Tuning a nanobody against Photobacterium damselae YfkN

The target is the trifunctional nucleotide phosphoesterase protein YfkN from Photobacterium damselae, possibly a single domain of it: MGLDGMALGNHEFDLSNKKLNQFINSVNFPILAANVDVSQDLDLKDQKNLHPFRVFAFDGNKKTVVTDLNHLPKDKNLVAVFGLALDDMPNIAPHTGKVKFDNMVKSAQATVDYLQSKGVDNIIALTHIGNSVDLNLASKVNGIDLIVGGH

The starting binder is a nanobody, numbered sequentially along its chain: QVQLVESGGGLVQAGGSLRLSCAASERISDFKTMGWFRQAPGKEREFVAAIRLNGDSTDYADSVKGRFTISRDNNKNTISLQMNSLKPEDTAVYYCAASPFPITFEDEEYFDHWGQGTQVTVSS

Computed backbone of the complex, before any changes:
């Protein structure tokens, strides 16, 4: 995949939020989670590499990150990638701390609607969860072109 | 469909204080973050402060830390910005903004609703 990004799965919460914060700091790609609120968690609240989505522009073999959605590059193929975590994460993972997980369907639809309003129509959801959650997401959210699930 | 309306701007002497308010026309239950941005004449719009509506945690631009305080009125669809120790460089149009994302960064690209702005002028 030429699309850099990782969604949060339950195994990312296996140890501690301090360890998760160290991991996120160590990677050279964004952690994508449109529905994860770390603001109340002392270990994660200042995390700078946690984003709702990323938009990429492709010009032949070249990929660049688009950071100004009001000024989209002309004549390039635009693809948005957004991430989702399971909204039931506190019940299935041992160490979520004070991280809050918003409803997946509502968050996905809000993310798609926003991206489409900016003129980005090629939209990929990254999930790190099982097939049944991915199928439910696909059935209830309009405008996702691809769901990339699993590990 | 949700409208954000700012109020409380005006003229103030350096060292003074102002309190801005931002009222939402409907319930803000679908927003995860609200905040303030500002734009001085001839400059790019810049982040000032944000509050996450789940738990009321706050973020501030370095230039305003210790001087400005963002807060939410839980009984009203309103956020406020208390601005103390104002400086001439705080002169700008201040915009209220809202986002459907629980943002840890101050990037304006994640805010999808904006007010029309209120002028703050700080005289020396």
């Amino acid at each position: 995949m030429g699309l850099d990004g990782m969604a949060l799965g339950n195994h990312e919460f296996d140890l501690s939020n301090k360890k998760l914060n160290q991991f996120i700091n160590s990677v050279n790609f964004p952690i994508l989670a449109a529905n994860v609120d770390v603001s109340q968690d002392l270990d994660l609240k200042d995390q700078k590499n946690l984003h709702p989505f990323r938009v990429f522009a492709f010009d032949g073999n070249k990929k660049t990150v688009v950071t100004d959605l009001n000024h989209l590059p002309k004549d390039k193929n635009l693809v948005a990638v957004f991430g989702l975590a399971l909204d039931d994460m506190p019940n299935i993972a041992p160490h979520t701390g004070k991280v809050k997980f918003d409803n997946m369907v509502k968050s996905a639809q809000a993310t798609v609607d926003y991206l489409q309003s900016k003129g980005v129509d090629n939209i990929i959801a990254l999930t790190h969860i099982g097939n049944s959650v991915d199928l439910n997401l696909a059935s209830k959210v309009n405008g996702i072109d691809l769901i990339v699930g699993g590990h | 469909q949700v409208q954000l309306v700012e109020s409380g701007g005006g003229l103030v002497q350096a060292g003074g204080s102002l309190r801005l308010s931002c009222a939402a026309s409907e319930r803000i239950s679908d927003f995860k973050t609200m905040g303030w941005f500002r734009q001085a004449p001839g400059k790019e719009r810049e982040f000032v402060a944000a509050i996450r509506l789940n738990g009321d945690s706050t973020d501030y631009a370095d230039s305003v830390k210790g001087r400005f305080t963002i807060s939410r009125d839980n009984n009203k669809n309103t956020i406020s910005l208390q601005m103390n120790s104002l400086k001439p460089e705080d002169t700008a149009v201040y915009y209220c903004a809202a986002s459907p994302f629980p943002i840890t960064f101050e990037d304006e690209e994640y805010f999808d609703h904006w007010g029309q702005g209120t002028q703050v002028t700080v005289s020396s």

All structures here come from modelling, and all binding effects are predicted from those modelled interfaces rather than measured.

The first mutant pairs R52K with S57T in the binder's CDR2, and predicted binding is essentially unchanged. Lysine keeps the positive charge of arginine and rests against the target's S39 as arginine does. Threonine, a methyl group larger than serine, turns a glancing contact with the same S39 into proper packing, while the binder's N54 loses a backbone hydrogen bond to the target's Q40. These small changes may offset one another, but the two mutations cannot be judged separately. The starting design remains the running best.

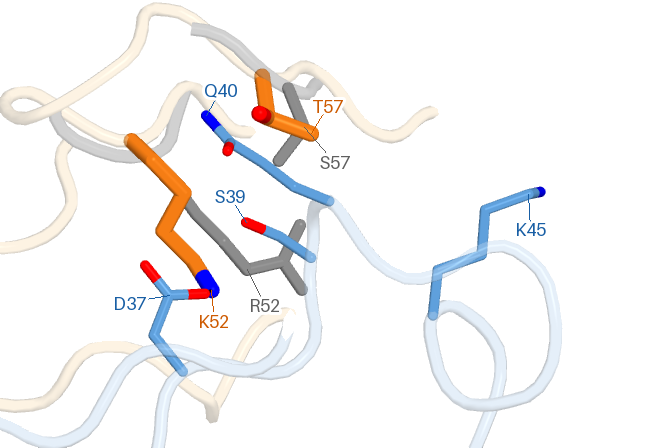
R52K and S57T near the target's D37, S39, Q40 and K45, with old side chains in gray, new ones in orange and target residues in blue. Each close-up shows one of several predicted models, with close polar atoms joined by dashes; the discussion ignores those that don't recur across predictions.

With F101I, in CDR3, predicted affinity falls. The phenylalanine ring lies across a largely nonpolar patch formed by the target's A34, P52, F53, T111 and Y114, whereas the isoleucine mutant cannot be placed on the target with confidence. Isoleucine is also hydrophobic, but it branches right beside the backbone, so its shape may be the problem. Without a dependable pose this is only an inference. F101 is retained.

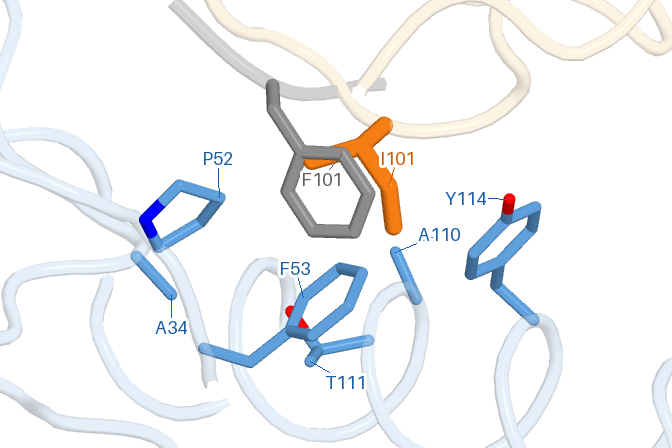
F101I with the target's A34, P52, F53, A110, T111 and Y114.

Further along CDR3, the Y110S mutant is expected to be a weaker binder. Tyrosine packs against the target's P52 and F53 and forms a hydrogen bond to the backbone of F53. Serine has a hydroxyl too, but it lacks both the ring and the reach, and the model settles on no reliable pose. The mutation is dropped.

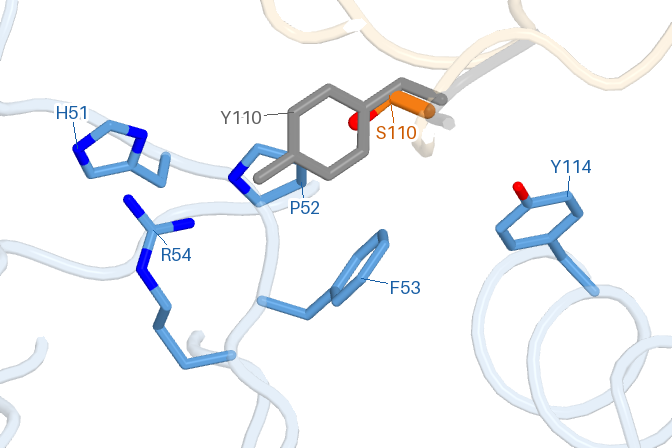
Y110S beside the target's H51, P52, F53, R54 and Y114.

Y110I, at the same position, also reduces predicted binding and leaves the pose uncertain. Isoleucine offers nonpolar bulk, but no flat face for the target's P52 and F53 and no side-chain hydrogen bond. Since neither a small hydroxyl nor a hydrophobic group alone replaces tyrosine, the site probably benefits from its combination of length, ring and polar tip. Y110 stays.

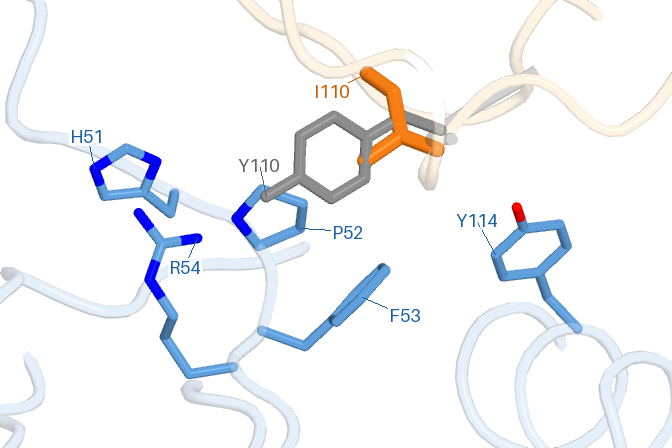
Y110I beside the target's H51, P52, F53, R54 and Y114.

Back in CDR2, N54D makes no appreciable difference to predicted binding. Asparagine has a backbone hydrogen bond with the target's Q40, and both packs against and hydrogen-bonds to the target's K100. Aspartate gives these up and puts a negative charge near the target's acidic D37 and D102. The binder's R52 also leaves the target's S39, and the binder's Y110 loses its backbone hydrogen bond to the target's F53. The contacts suggest a penalty and do not explain the level result. The starting design is still the running best.

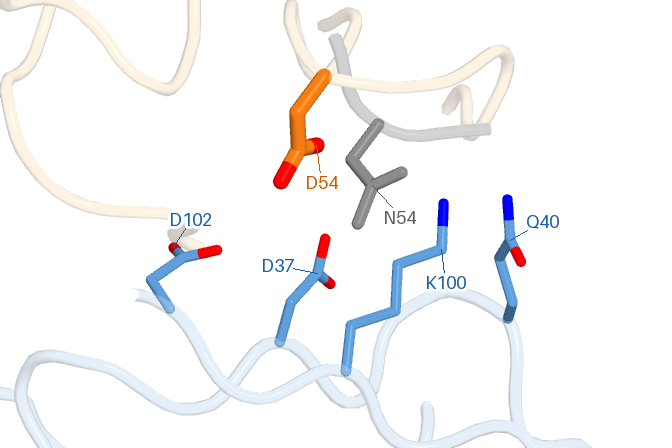
N54D among the target's D37, Q40, K100 and D102.

Predicted affinity rises with T104R in CDR3. Threonine's hydrogen bond to the backbone of the target's Q47 disappears, and the arginine sits near the target's K48, a like charge, so the new side chain does not itself explain the gain. Elsewhere, the binder's R52 forms a salt bridge with the target's D37, and the binder's P102 gains contact with the target's N35. In exchange, the binder's F105 comes away from the target's K48 and H51, and N54 on the binder loses its backbone hydrogen bond to the target's Q40. The benefit may come from this reseating of the loops. This mutant becomes the running best.

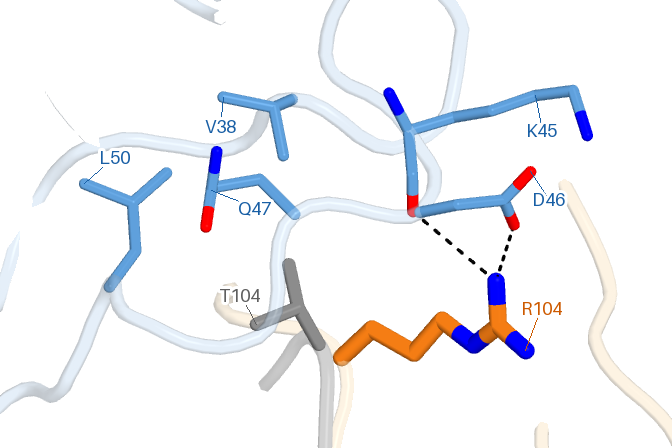
T104R near the target's V38, K45, D46, Q47 and L50.

Adding D112Q, near the end of CDR3, gives a mutant that is expected to be a stronger binder. Glutamine packs on the target's Y114 just as aspartate does. The salt bridge from the binder's R52 to the target's D37 is lost, as are contacts from the binder's P102 to the target's N35 and V36, so the contacts do not account for the result. One possibility is that a neutral side chain is more comfortable than an acid against an aromatic ring with the target's D113 nearby. D112Q is carried forward.

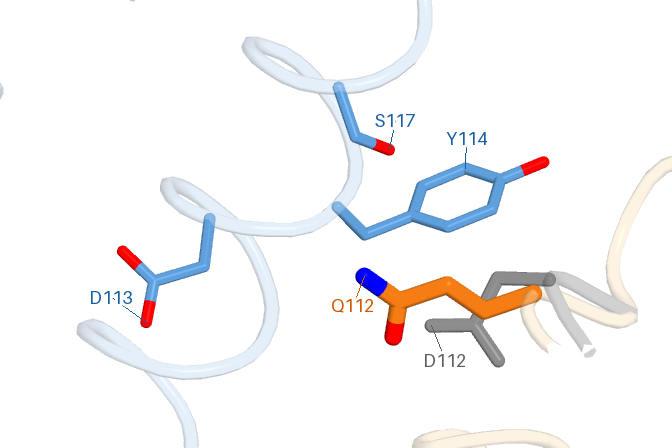
D112Q with the target's D113, Y114 and S117.

The next mutant carries F101L, and predicted binding is improved. Phenylalanine's contacts with the target's P52, F53, T111 and Y114 give way to leucine packing against S107 in the target's helix. The binder's P100 now reaches A110 on that helix, and the binder's R52 regains its salt bridge to the target's D37. Some contacts go, including those of the binder's I103 with the target's L50 and H51. Leucine is smaller than phenylalanine and branches one carbon further out than isoleucine, which may let the loop settle in a way neither allows. The isoleucine mutant was built on an earlier design, however, so that comparison is indirect. L101 joins the running best.

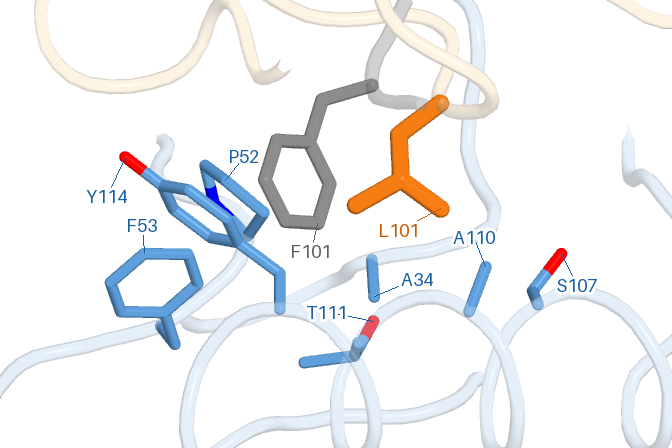
F101L with the target's A34, P52, F53, S107, A110, T111 and Y114.

S57V, in CDR2, makes predicted binding stronger. In the running best, serine hydrogen-bonds to the target's S39. Valine cannot do that, but it packs against both S39 and the neighboring Q40, while the binder's G55 loses a backbone hydrogen bond to that glutamine. Exposed hydrogen bonds compete with water and are often worth little, so covering these residues with a compact nonpolar group is plausibly a good trade. The valine is kept.

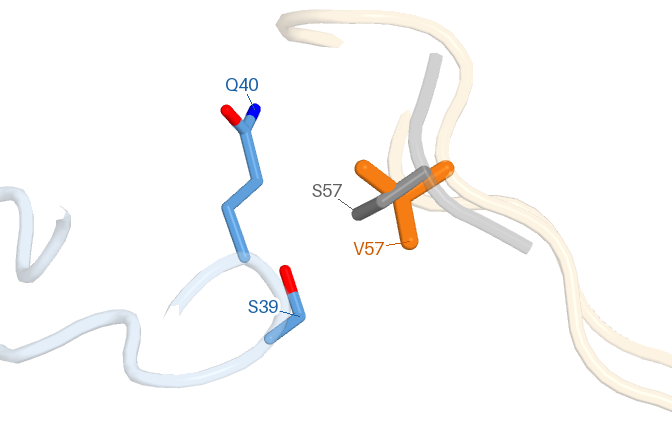
S57V against the target's S39 and Q40.

L101F returns phenylalanine to CDR3, and predicted binding is weaker. The ring leaves leucine's place against the target's A34 and S107 and goes back to P52, F53, T111 and Y114, while the binder's I103 picks up the target's L50, H51 and P52. Meanwhile the binder's P100 loses the target's A110, and the binder's P102 loses the target's N35 and V36. Broad packing by one residue appears to come at the expense of its neighbors. The swap has now favored leucine in both directions, and the running best keeps it.

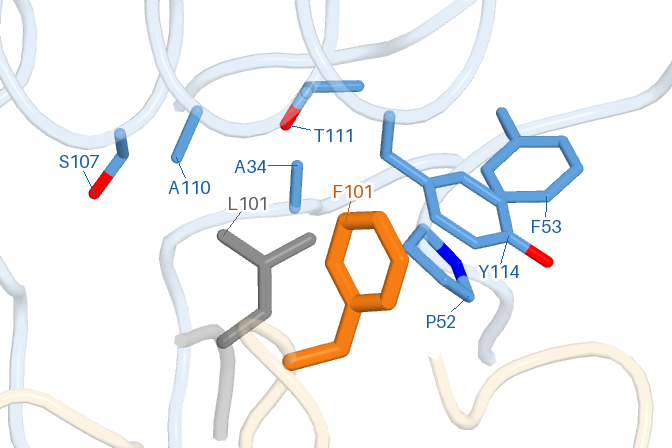
L101F with the target's A34, P52, F53, S107, A110, T111 and Y114.

Shortening the CDR2 arginine with R52T reduces predicted binding. Arginine packs on the target's D37 and pairs with its charge, whereas the short, neutral threonine only grazes the target's S39. The binder's F105 loses its own contact with that serine as well. Together with the earlier neutral result for the lysine-containing mutant, this suggests that a long, positive side chain suits the position. R52 remains.

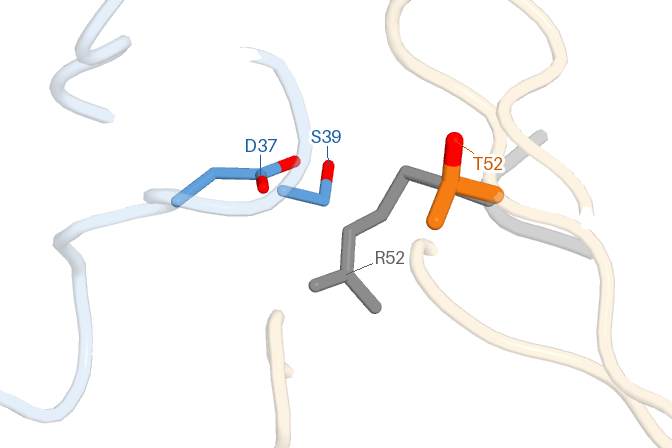
R52T near the target's D37 and S39.

For P102G, in CDR3, predicted affinity falls sharply. Proline lies along the target's N35, V36 and D37, and with glycine no trustworthy pose emerges. Proline's ring both supplies a packing surface and restricts the backbone, while glycine has no side chain and is the most flexible residue. The mutation probably removes a contact and loosens the loop at once, and it is discarded.

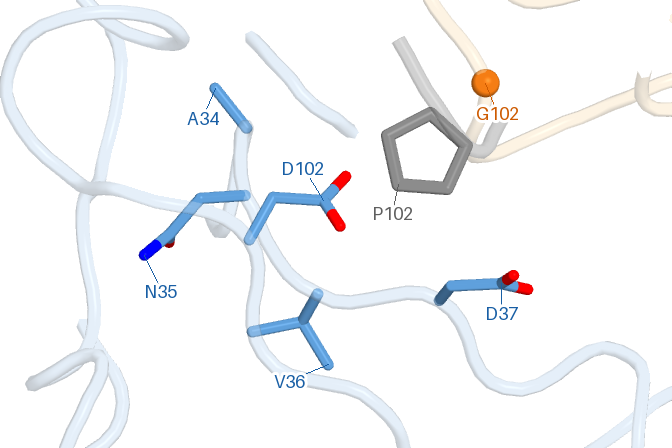
P102G with the target's A34, N35, V36, D37 and D102.

A double mutant combines I28T in CDR1 with Q112A in CDR3, and predicted binding is improved. Neither isoleucine nor threonine at position 28 makes a lasting contact with the target, and alanine at 112 packs on the target's Y114 as glutamine does. A methyl group thus seems enough to keep that contact, but the contacts do not reveal the source of the gain, and neither mutation can be credited alone. Both enter the running best.

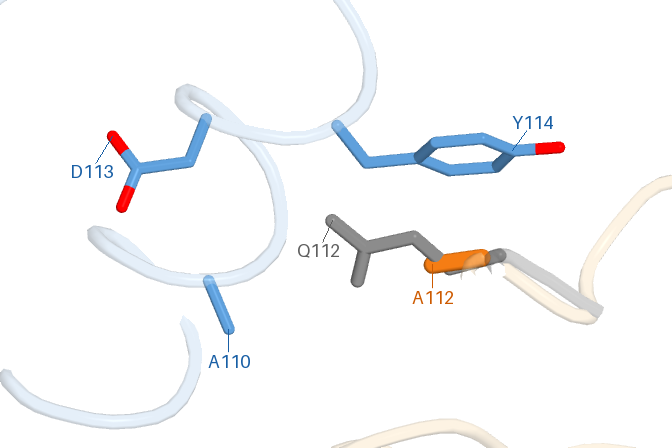
Q112A with the target's A110, D113 and Y114.

With P100R in CDR3, predicted binding is about the same. Arginine takes over proline's packing on the target's A110, presumably through its hydrocarbon stem, and the binder's L101 adds a contact with the target's T111. The new charge finds no partner. This position seems less dependent on proline than position 102, but with nothing gained the running best keeps P100.

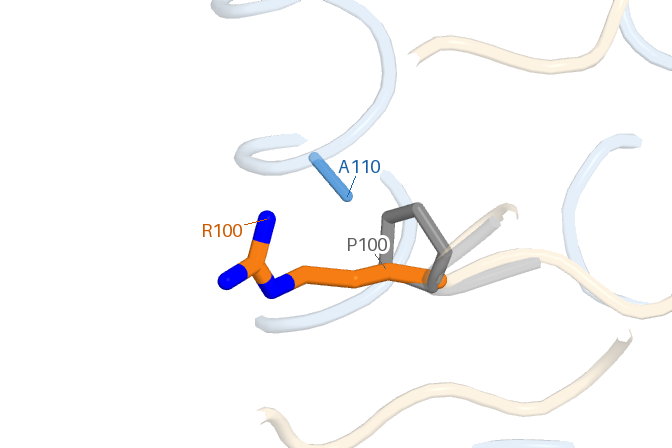
P100R next to the target's A110.

The P102I mutant is expected to be a much weaker binder. Isoleucine still touches the target's N35 and D37, but exchanges V36 for D102, and the preceding binder residues shift. P100 moves from the target's A110 to Y114, and L101 moves from the target's A34 and S107 to F53 and T111, toward the site that phenylalanine occupied. Since both glycine and a bulky hydrophobic residue do poorly here, proline's particular shape and backbone constraint are the likely requirement. P102 is retained.

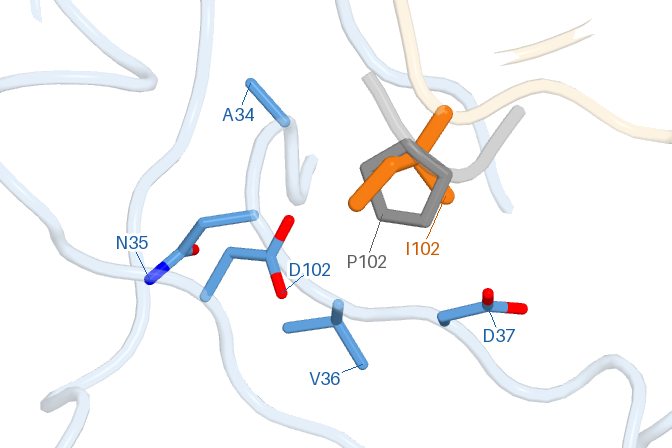
P102I with the target's A34, N35, V36, D37 and D102.

In CDR1, D30S leaves predicted binding effectively unchanged. Aspartate only brushes the target's K106, and serine makes no consistent contact. Opposite charges that meet so loosely at the rim of an interface probably contribute little. The running best stays as it is.

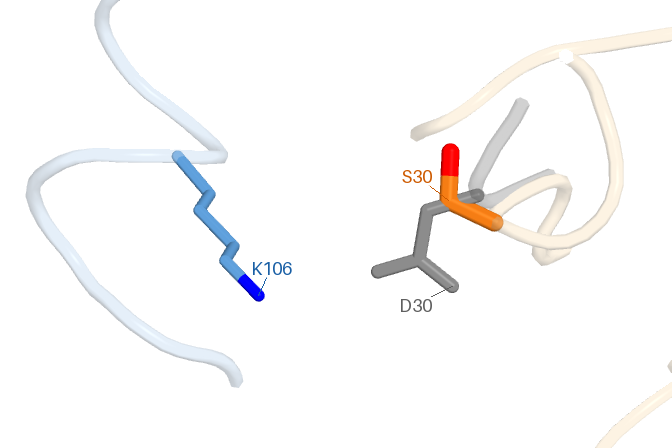
D30S near the target's K106.

The best design overall carries I28T, S57V, F101L, T104R and D112A, the last reached by way of glutamine. It is expected to be a much stronger binder than the starting design, and its interface is modelled with confidence.

Its sequence is: QVQLVESGGGLVQAGGSLRLSCAASERTSDFKTMGWFRQAPGKEREFVAAIRLNGDVTDYADSVKGRFTISRDNNKNTISLQMNSLKPEDTAVYYCAASPLPIRFEDEEYFAHWGQGTQVTVSS

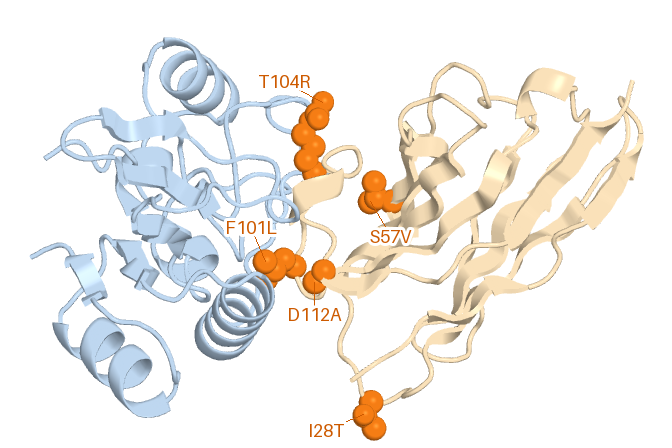
The whole final complex, with the target in pale blue, the binder in pale orange and the side chains that differ from the start as orange spheres.

The predictions favor a binder whose CDR3 carries most of the interface. They favor proline at 102 against the target's N35, V36 and D37, with leucine at 101 against the target's A34 and S107. At 110 they favor tyrosine, which in the final model packs on the target's H51, P52 and F53 and hydrogen-bonds to H51, R54 and the F53 backbone. In CDR2, a long positive side chain at 52 suits the target's D37, and a compact nonpolar one at 57 suits the target's S39 and Q40.

Around this core, the predictions prefer a neutral residue at 112 against the target's Y114, and arginine over threonine at 104, although the reason for the latter is unclear. The final model also has salt bridges from the binder's K32 to the target's D102 and from the binder's E109 to the target's R54, but neither binder position was varied. Positions 30, 54 and 100 each tolerate the one substitution tried. The changes the predictions disfavor are glycine or isoleucine at 102 above all, then isoleucine or phenylalanine at 101, serine or isoleucine at 110, and the short, uncharged threonine at 52.